# Mutating a helical minibinder against a DUF2383 protein

The target is a DUF2383 domain-containing protein from Sphingomonadaceae: MFENENGSLTVLKTLTDTLADSVNGYRDAAQHVEAAEFRQLFTQLGDDRNQALSDLKAEVARLGGSVDSDGSTLGYLHQRWLDFKASVTGRDDKAIIDEVERGEDYLKDKFETALNADSLDPATRAPIERAYASVRQGHDRVRDLKHSLEGQSVGG

The starting binder has 68 residues: SLSEEEREFVREAYRIYDEMYDLIREFKEKVEENPTEEGEEELREKEAKFKRIIDFIIRKYREFRERQ

Predicted starting complex, target first:
């Protein structure tokens, strides 16, 4: 039974599942978005999230654990739903970007919850903080791109 | 584009999805905080039901498109 002594592995399992969902989400968004600059950004962010995932899997291995996360069931169903929405509305880059931002908010919240857990081993906290920094940077880049679209629409 | 019947179906489908997704996400978080075999089994049952509803929505929408 995992208790406070194994809290780090429990936290890492949740984060690796969520990161795997993020990688899958970016891959899917890159396939659906029409504008080349968005496709390039989403591909790069998917790679960044995959790097963060690899880094946390290495920490799981350092702790003697094992995780083989391809994502969560709920994440998979959400991805099927996004594919459905794309088929209903056609390709709508703004709608795709809005859903990416929603997923980024969820991922960011999961990391913040994990970093507030008092049960984290100090050595495990460091790699989680580094991954969180990467998550925040991606979140900000998506937000900035969305604002640029809104400015472009107003400016014409 | 979409007929009025299709638009009503899509609107209802979006509402159902959002409500179920939020409820299942909240339940999953509770199971993660306090894992038990009973809670994990209930989560799997909720996820299976959600999958069947999503499959139904997708199939019905495809039927609308095939009629056009």
């Amino acid at each position: 039974m995992f208790e406070n002594e194994n809290g780090s592995l429990t936290v890492l399992k949740t984060l690796t599942d969520t990161l795997a969902d993020s990688v899958n989400g970016y891959r899917d968004a890159a396939q659906h978005v029409e504008a080349a600059e968005f496709r390039q950004l989403f591909t790069q962010l998917g790679d960044d999230r995959n790097q963060a995932l690899s880094d946390l899997k290495a920490e799981v291995a350092r702790l003697g654990g094992s995780v083989d996360s391809d994502g969560s069931t709920l994440g998979y169903l959400h991805q099927r739903w996004l594919d459905f929405k794309a088929s209903v509305t056609g390709r709508d880059d703004k709608a795709i970007i809005d859903e990416v931002e929603r997923g980024e908010d969820y991922l960011k919240d999961k990391f913040e919850t994990a970093l507030n857990a008092d049960s984290l081993d100090p050595a495990t906290r460091a790699p989680i903080e580094r991954a969180y920094a990467s998550v925040r940077q991606g979140h900000d880049r998506v937000r900035d791109l969305k604002h640029s679209l809104e400015g472009q629409s107003v400016g014409g | 584009s979409l007929s009025e019947e299709e638009r009503e179906f899509v609107r209802e489908a979006y509402r159902i999805y959002d409500e179920m997704y939020d409820l299942i996400r909240e339940f999953k978080e509770k199971v993660e905080e306090n894992p038990t075999e009973e809670g994990e089994e209930e989560l799997r049952e909720k996820e299976a039901k959600f999958k069947r509803i999503i499959d139904f929505i997708i199939r019905k929408y495809r039927e609308f498109r095939e009629r056009q």

The site is mostly helical. Along one stretch, the target presents the hydrophobic side chains L74, L77, W81, F84 and V88 among polar neighbours such as T73, H78, R80 and K85. Target Y106 and K110 lie to one side. The binder meets this surface with two helices: helix 1 brings Y14, Y17, Y21 and E32, among others, and helix 2 runs along the site from E47 to Y61.

All structures and binding effects described here are computed, not measured. Each variant is built on the best design so far, called the parent, and compared with it. Mutations are always in the binder.

## 1. E26A

E26A ranks level with the parent and is not kept. Neither the glutamate nor the alanine at this helix 1 position makes a lasting contact with the target, so trimming the side chain removes no evident interaction.

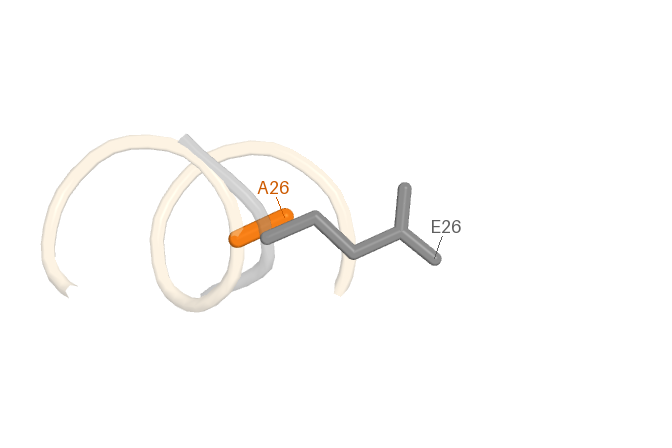
E26A, with the old side chain gray and the new one orange; target residues, blue in these close-ups, are too distant to be drawn here. Only one of the repeated predictions is pictured each time, with dashes for its possible hydrogen bonds; the discussion ignores those that don't recur across predictions.

## 2. K51E

With K51E, predicted affinity is essentially unchanged, and the lysine stays. On helix 2, K51 rests against target L77 with its positive charge near target R80. Glutamate keeps the L77 contact and forms a salt bridge with R80. That looks favorable on paper, but exposed ion pairs often gain little because water already solvates both charges well.

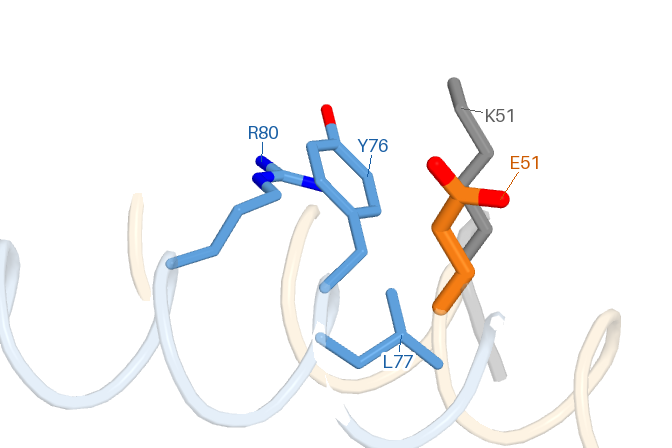
K51E with target Y76, L77 and R80.

## 3. E29R/E32R/Y61R

E29R/E32R/Y61R ranks far worse, and the model cannot place the binder reliably. In the parent, E29 grazes target Y106 and K110, E32 pairs with K110, and Y61 covers target F84 and V88. The arginines plausibly bring repulsion near the lysine and an unwelcome charge to a hydrophobic patch, though their effects cannot be separated.

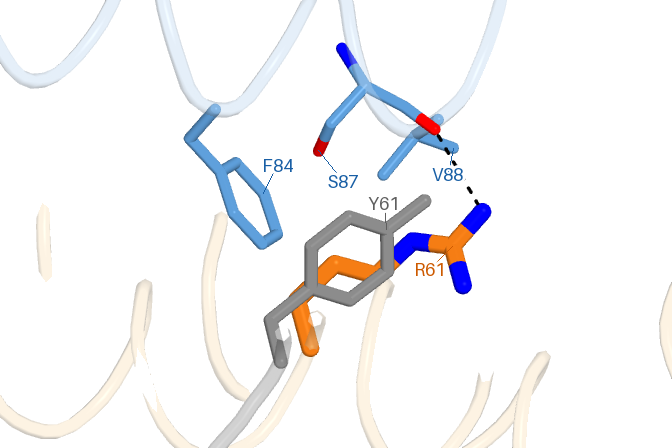
Y61R with target F84, S87 and V88.

## 4. D18N/K51R

D18N/K51R is predicted to weaken binding and is dropped. Position 18 has no stable target contact before or after. R51 leaves target L77 to lie against target T73 and Y76, hydrogen bonding to T73.

Elsewhere, binder F9 and A13 gain contacts around target F84, but Y17 and Y21 lose their interactions with target H78, and F50 loses target L74. The binder seems to shift, perhaps giving up more than it gains.

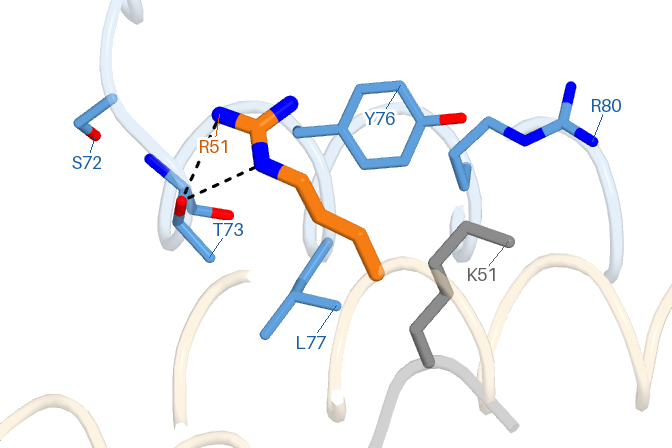
K51R with target S72, T73, Y76, L77 and R80.

## 5. E47D

E47D scores far below the parent, with no dependable binding geometry. E47, on helix 2, lies against target T73. Aspartate keeps the charge but is shorter and less comfortable in a helix. Even so, that modest contact does not explain so large an effect.

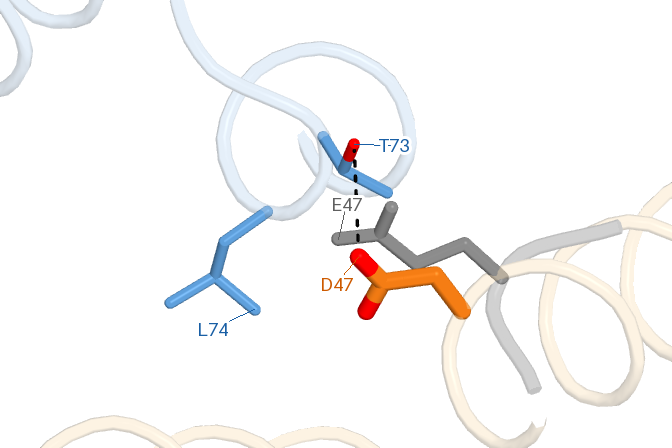
E47D with target T73 and L74.

## 6. Y14F

Predicted affinity increases with Y14F, which becomes the parent. The helix 1 tyrosine lies against target W81 and K85; phenylalanine keeps both and also reaches target T89. Removing the hydroxyl may let the ring settle closer without burying a polar group.

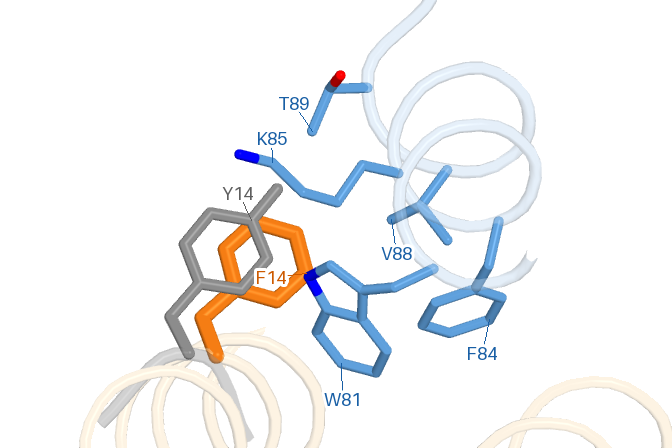
Y14F with target W81, F84, K85, V88 and T89.

## 7. F14I/I24R/I57M

F14I/I24R/I57M is much less likely to bind, by the model, which finds no convincing arrangement for the pair. The variant removes the ring beside target W81, puts a charge where I24 meets target L74, and places a flexible methionine where I57 meets target W81 and F84. Any of these could disturb the hydrophobic fit.

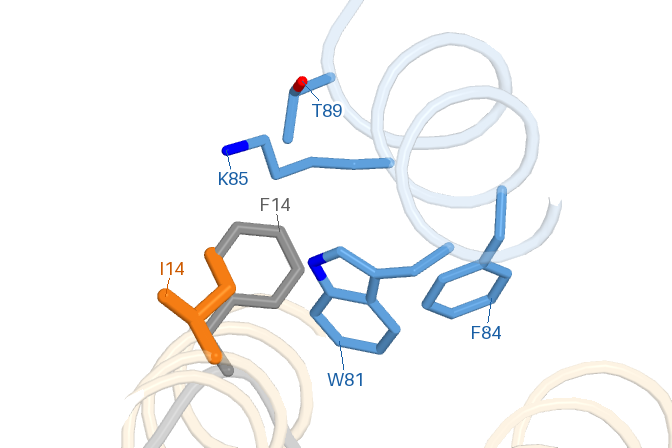
F14I with target W81, F84, K85 and T89.

## 8. E32N

E32N ranks worse and is discarded. The helix 1 glutamate forms a salt bridge with target K110, whereas neutral asparagine only brushes target T10 and T14. Binder E29 takes over the pairing with K110, but apparently does not make up for losing the acid at 32.

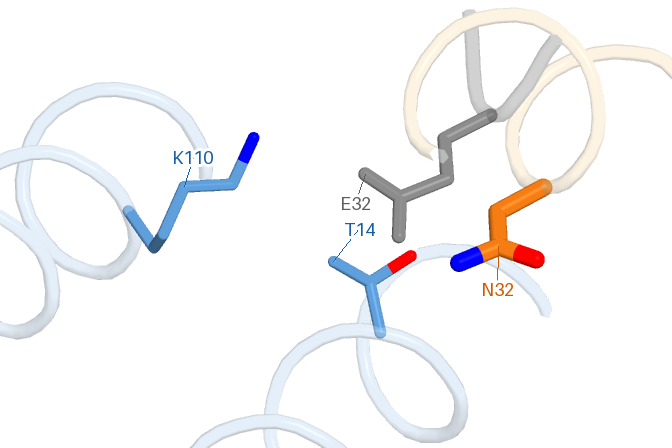
E32N with target T14 and K110.

## 9. R25W

R25W is predicted to weaken binding, so arginine remains. Both side chains reach from helix 1 to target L74 and Y106, and the contacts offer no explanation for the loss. The rigid, bulky indole may simply fit this space less well.

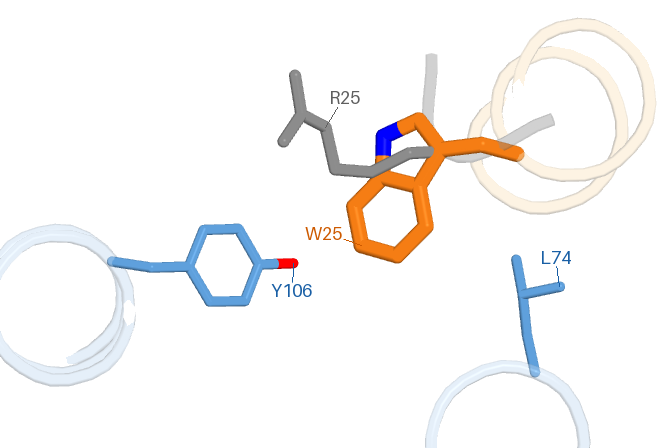
R25W with target L74 and Y106.

## 10. E29D/E32D

E29D/E32D scores above the parent and replaces it. Where E29 only skims target Y106 and K110, D29 sits against Y106, hydrogen bonds to it and forms a salt bridge with K110. D32 retains the bridge to K110 and adds contact with target T14.

Binder K28 also meets target L74, and binder P35 meets target T10. The shorter acids may let this end of helix 1 draw closer to the target.

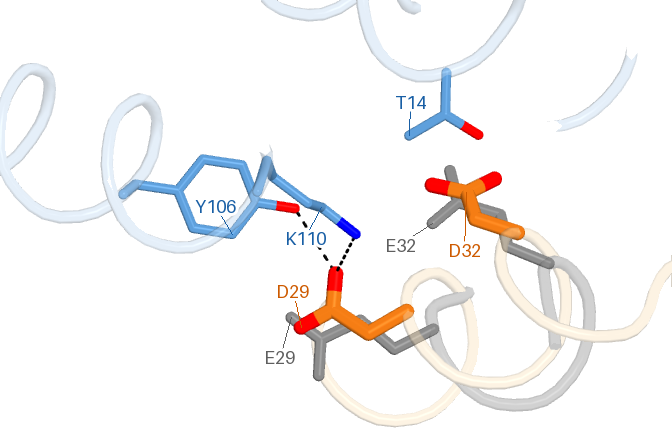
E29D/E32D with target T14, Y106 and K110.

## 11. F14Y/E47R

Predicted affinity decreases sharply with F14Y/E47R, and the binder's position becomes uncertain. The variant restores the hydroxyl to a ring that now touches target W81, K85, V88 and T89, and reverses the charge beside target T73. The starting design accommodates Y14, which casts suspicion on R47, but arginine is not tested alone.

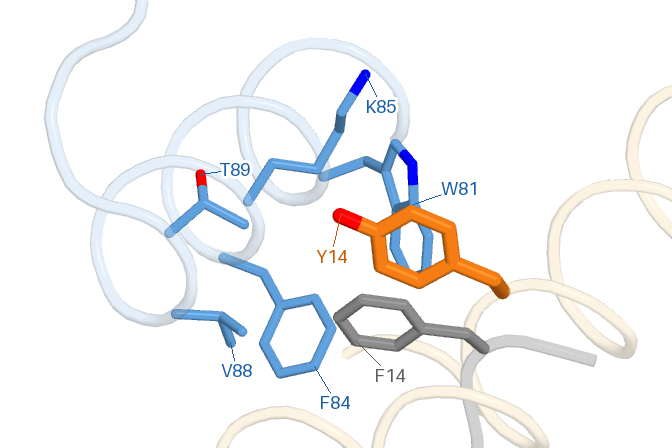
F14Y with target W81, F84, K85, V88 and T89.

## 12. K30R/E47L

K30R/E47L scores about the same as the parent and is not adopted. Position 30 stays out of the interface. L47 keeps the contact with target T73 and extends to target L74, suggesting that position 47 does not require a negative charge.

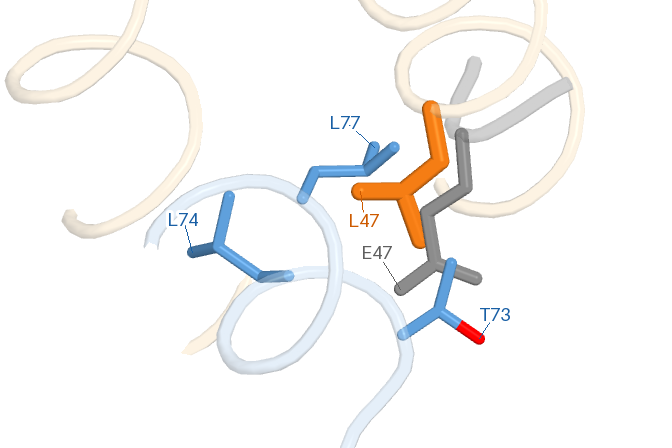
E47L with target T73, L74 and L77.

## 13. D29E

D29E ranks worse, so aspartate stays. The longer side chain loses the hydrogen bond to target Y106 and the salt bridge to target K110, leaving only glancing contact. This reversion isolates part of variant 10: with D32 present, the length of the acid at 29 matters even though its charge is unchanged.

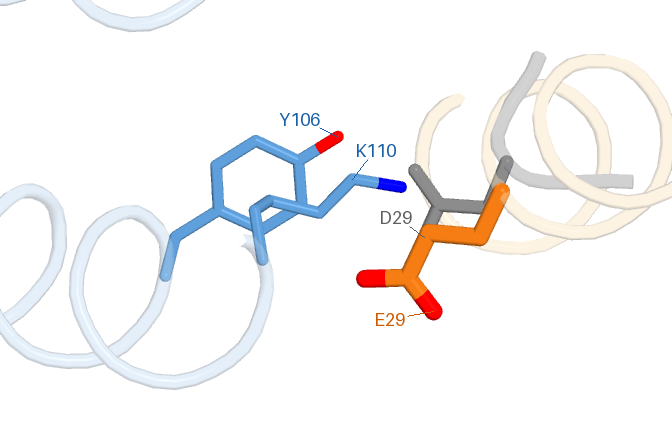
D29E with target Y106 and K110.

## 14. Y17E/D32L

Y17E/D32L is predicted to weaken binding greatly. Y17, on helix 1, lies against target H78 and W81 and hydrogen bonds to H78. Glutamate hydrogen bonds to both but no longer nestles against H78. L32 cannot pair with target K110 and makes only faint contacts.

Binder K28 finds target D17 and S72, while P35 loses target T10. The new polar interactions apparently fail to repay the loss of a ring and an acid.

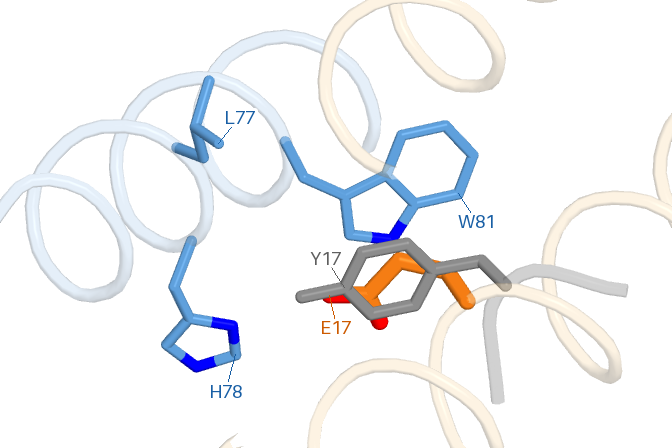
Y17E with target L77, H78 and W81.

## 15. D29E/D32S/Y61L

D29E/D32S/Y61L falls far below the parent in the ranking. E29 again only grazes target Y106 and K110, and S32 has no lasting contact, so neither bridges to K110. Binder K28 trades target L74 for S72, and P35 leaves target T10. L61 still covers target F84 and V88. The lost acidic contacts are the likelier cause, although leucine may contribute.

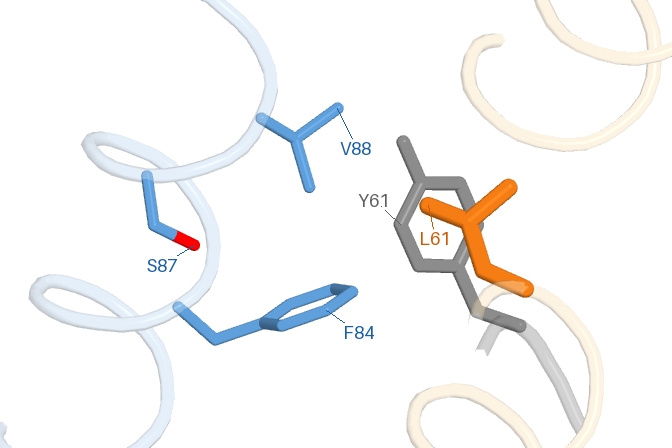
Y61L with target F84, S87 and V88.

## 16. P35Y/E47N

P35Y/E47N leaves predicted affinity about where it was, and the parent stands. In the loop between the helices, tyrosine touches target T10 more lightly than proline does. N47 maintains contact with target T73. Asparagine is about as long as aspartate, so shortness alone is unlikely to explain variant 5.

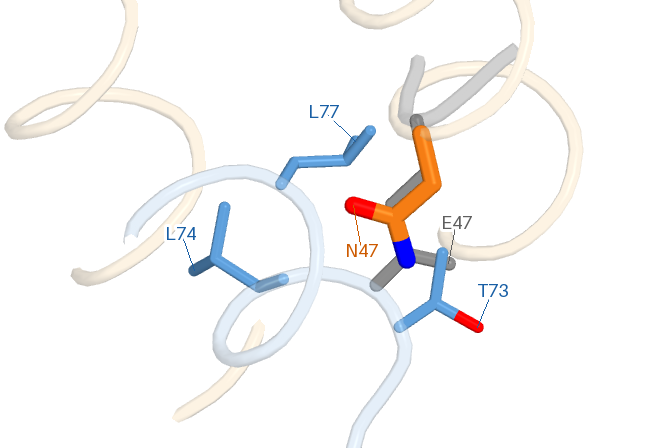
E47N with target T73, L74 and L77.

## 17. Y21F/R25Q/I57V

Y21F/R25Q/I57V is more likely to bind, by the model, and becomes the parent. Each position keeps its target partners: F21 has L74 and H78, Q25 has L74 and Y106, and V57 has W81 and F84.

The contacts therefore do not explain the gain. All three side chains are smaller, which might ease the fit, and Q25 removes a positive charge facing a basic part of the target. No single mutation can take the credit.

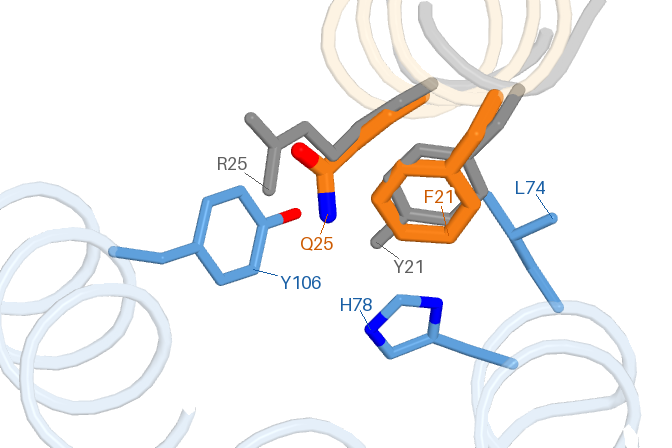
Y21F/R25Q with target L74, H78 and Y106.

## 18. K51V

Predicted affinity decreases with K51V, and it is not kept. Valine preserves contact with target L77 and removes the like charge near target R80, while binder F50 gains L77. Farther away, however, Q25 loses target L74, and D32 loses target T14 and K110. As in variant 4, the cost may come from a shift across the interface.

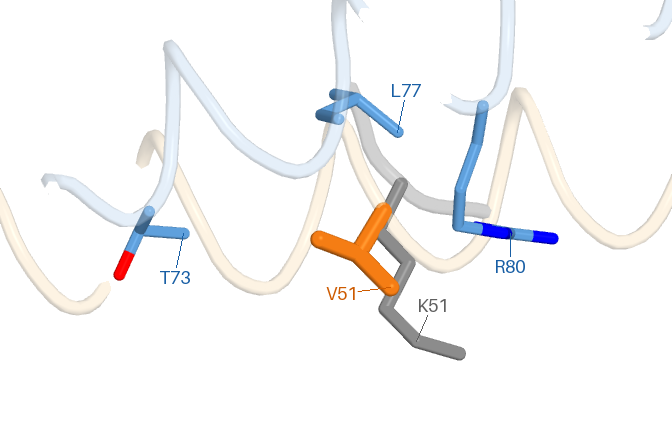
K51V with target T73, L77 and R80.

## 19. Y17I/F21H

Y17I/F21H ranks alongside the parent without displacing it. I17 keeps contact with target W81 but gives up target H78. H21 still lies against target L74 and H78, and now supplies a hydrogen bond to H78. Binder D18 gains polar interactions with target W81 and K85, and Q25 hydrogen bonds to target Y106. These gains seem to balance the loss of the tyrosine.

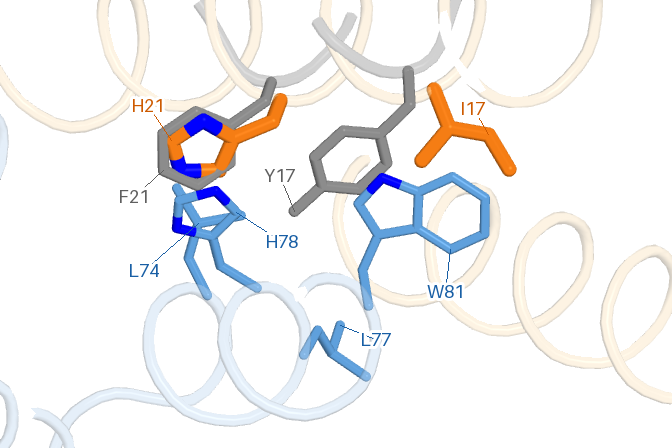
Y17I/F21H with target L74, L77, H78 and W81.

## The final design

Variant 17 is the best overall, carrying Y14F, Y21F, R25Q, E29D, E32D and I57V. It ranks far better than the start, and its interface is predicted with confidence.

Its sequence is: SLSEEEREFVREAFRIYDEMFDLIQEFKDKVDENPTEEGEEELREKEAKFKRIIDFVIRKYREFRERQ

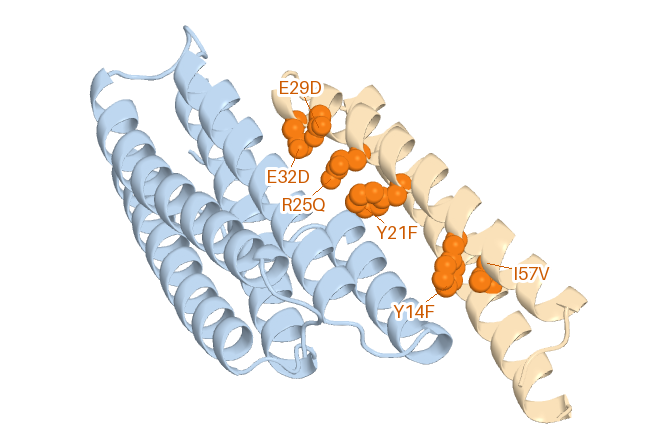
The final complex, with the target pale blue, the binder pale orange and side chains that differ from the start as orange spheres.

## What this target wants from a binder

The predictions favor a closely fitted hydrophobic face along the target's L74 to V88 stretch. Binder F21, I24 and F50 meet target L74, while I54, V57, I58 and Y61 cover target L77, W81, F84 and V88. At binder position 14, phenylalanine is preferred to tyrosine. Y17 contacts target W81 and hydrogen bonds to target H78, though I17 with H21 is a comparable alternative.

Beside this face, the model favors acids aimed at target K110. Aspartate at 29 has the clearest support and also engages target Y106; position 32 does best when it stays acidic. In the final model, binder D22 and D55 pair with target R102 and R80, but neither position is tested.

The predictions argue against tryptophan at 25, aspartate at 47 and valine at 51, and variants that put new charges on the hydrophobic face at 17, 24 or 61 all rank far worse, though always with other mutations present. Positions 26 and 30 appear tolerant. An added contact is not enough reason to keep a mutation: what the model favors is a side chain that fits locally while preserving both the hydrophobic face and the acidic contacts with target K110.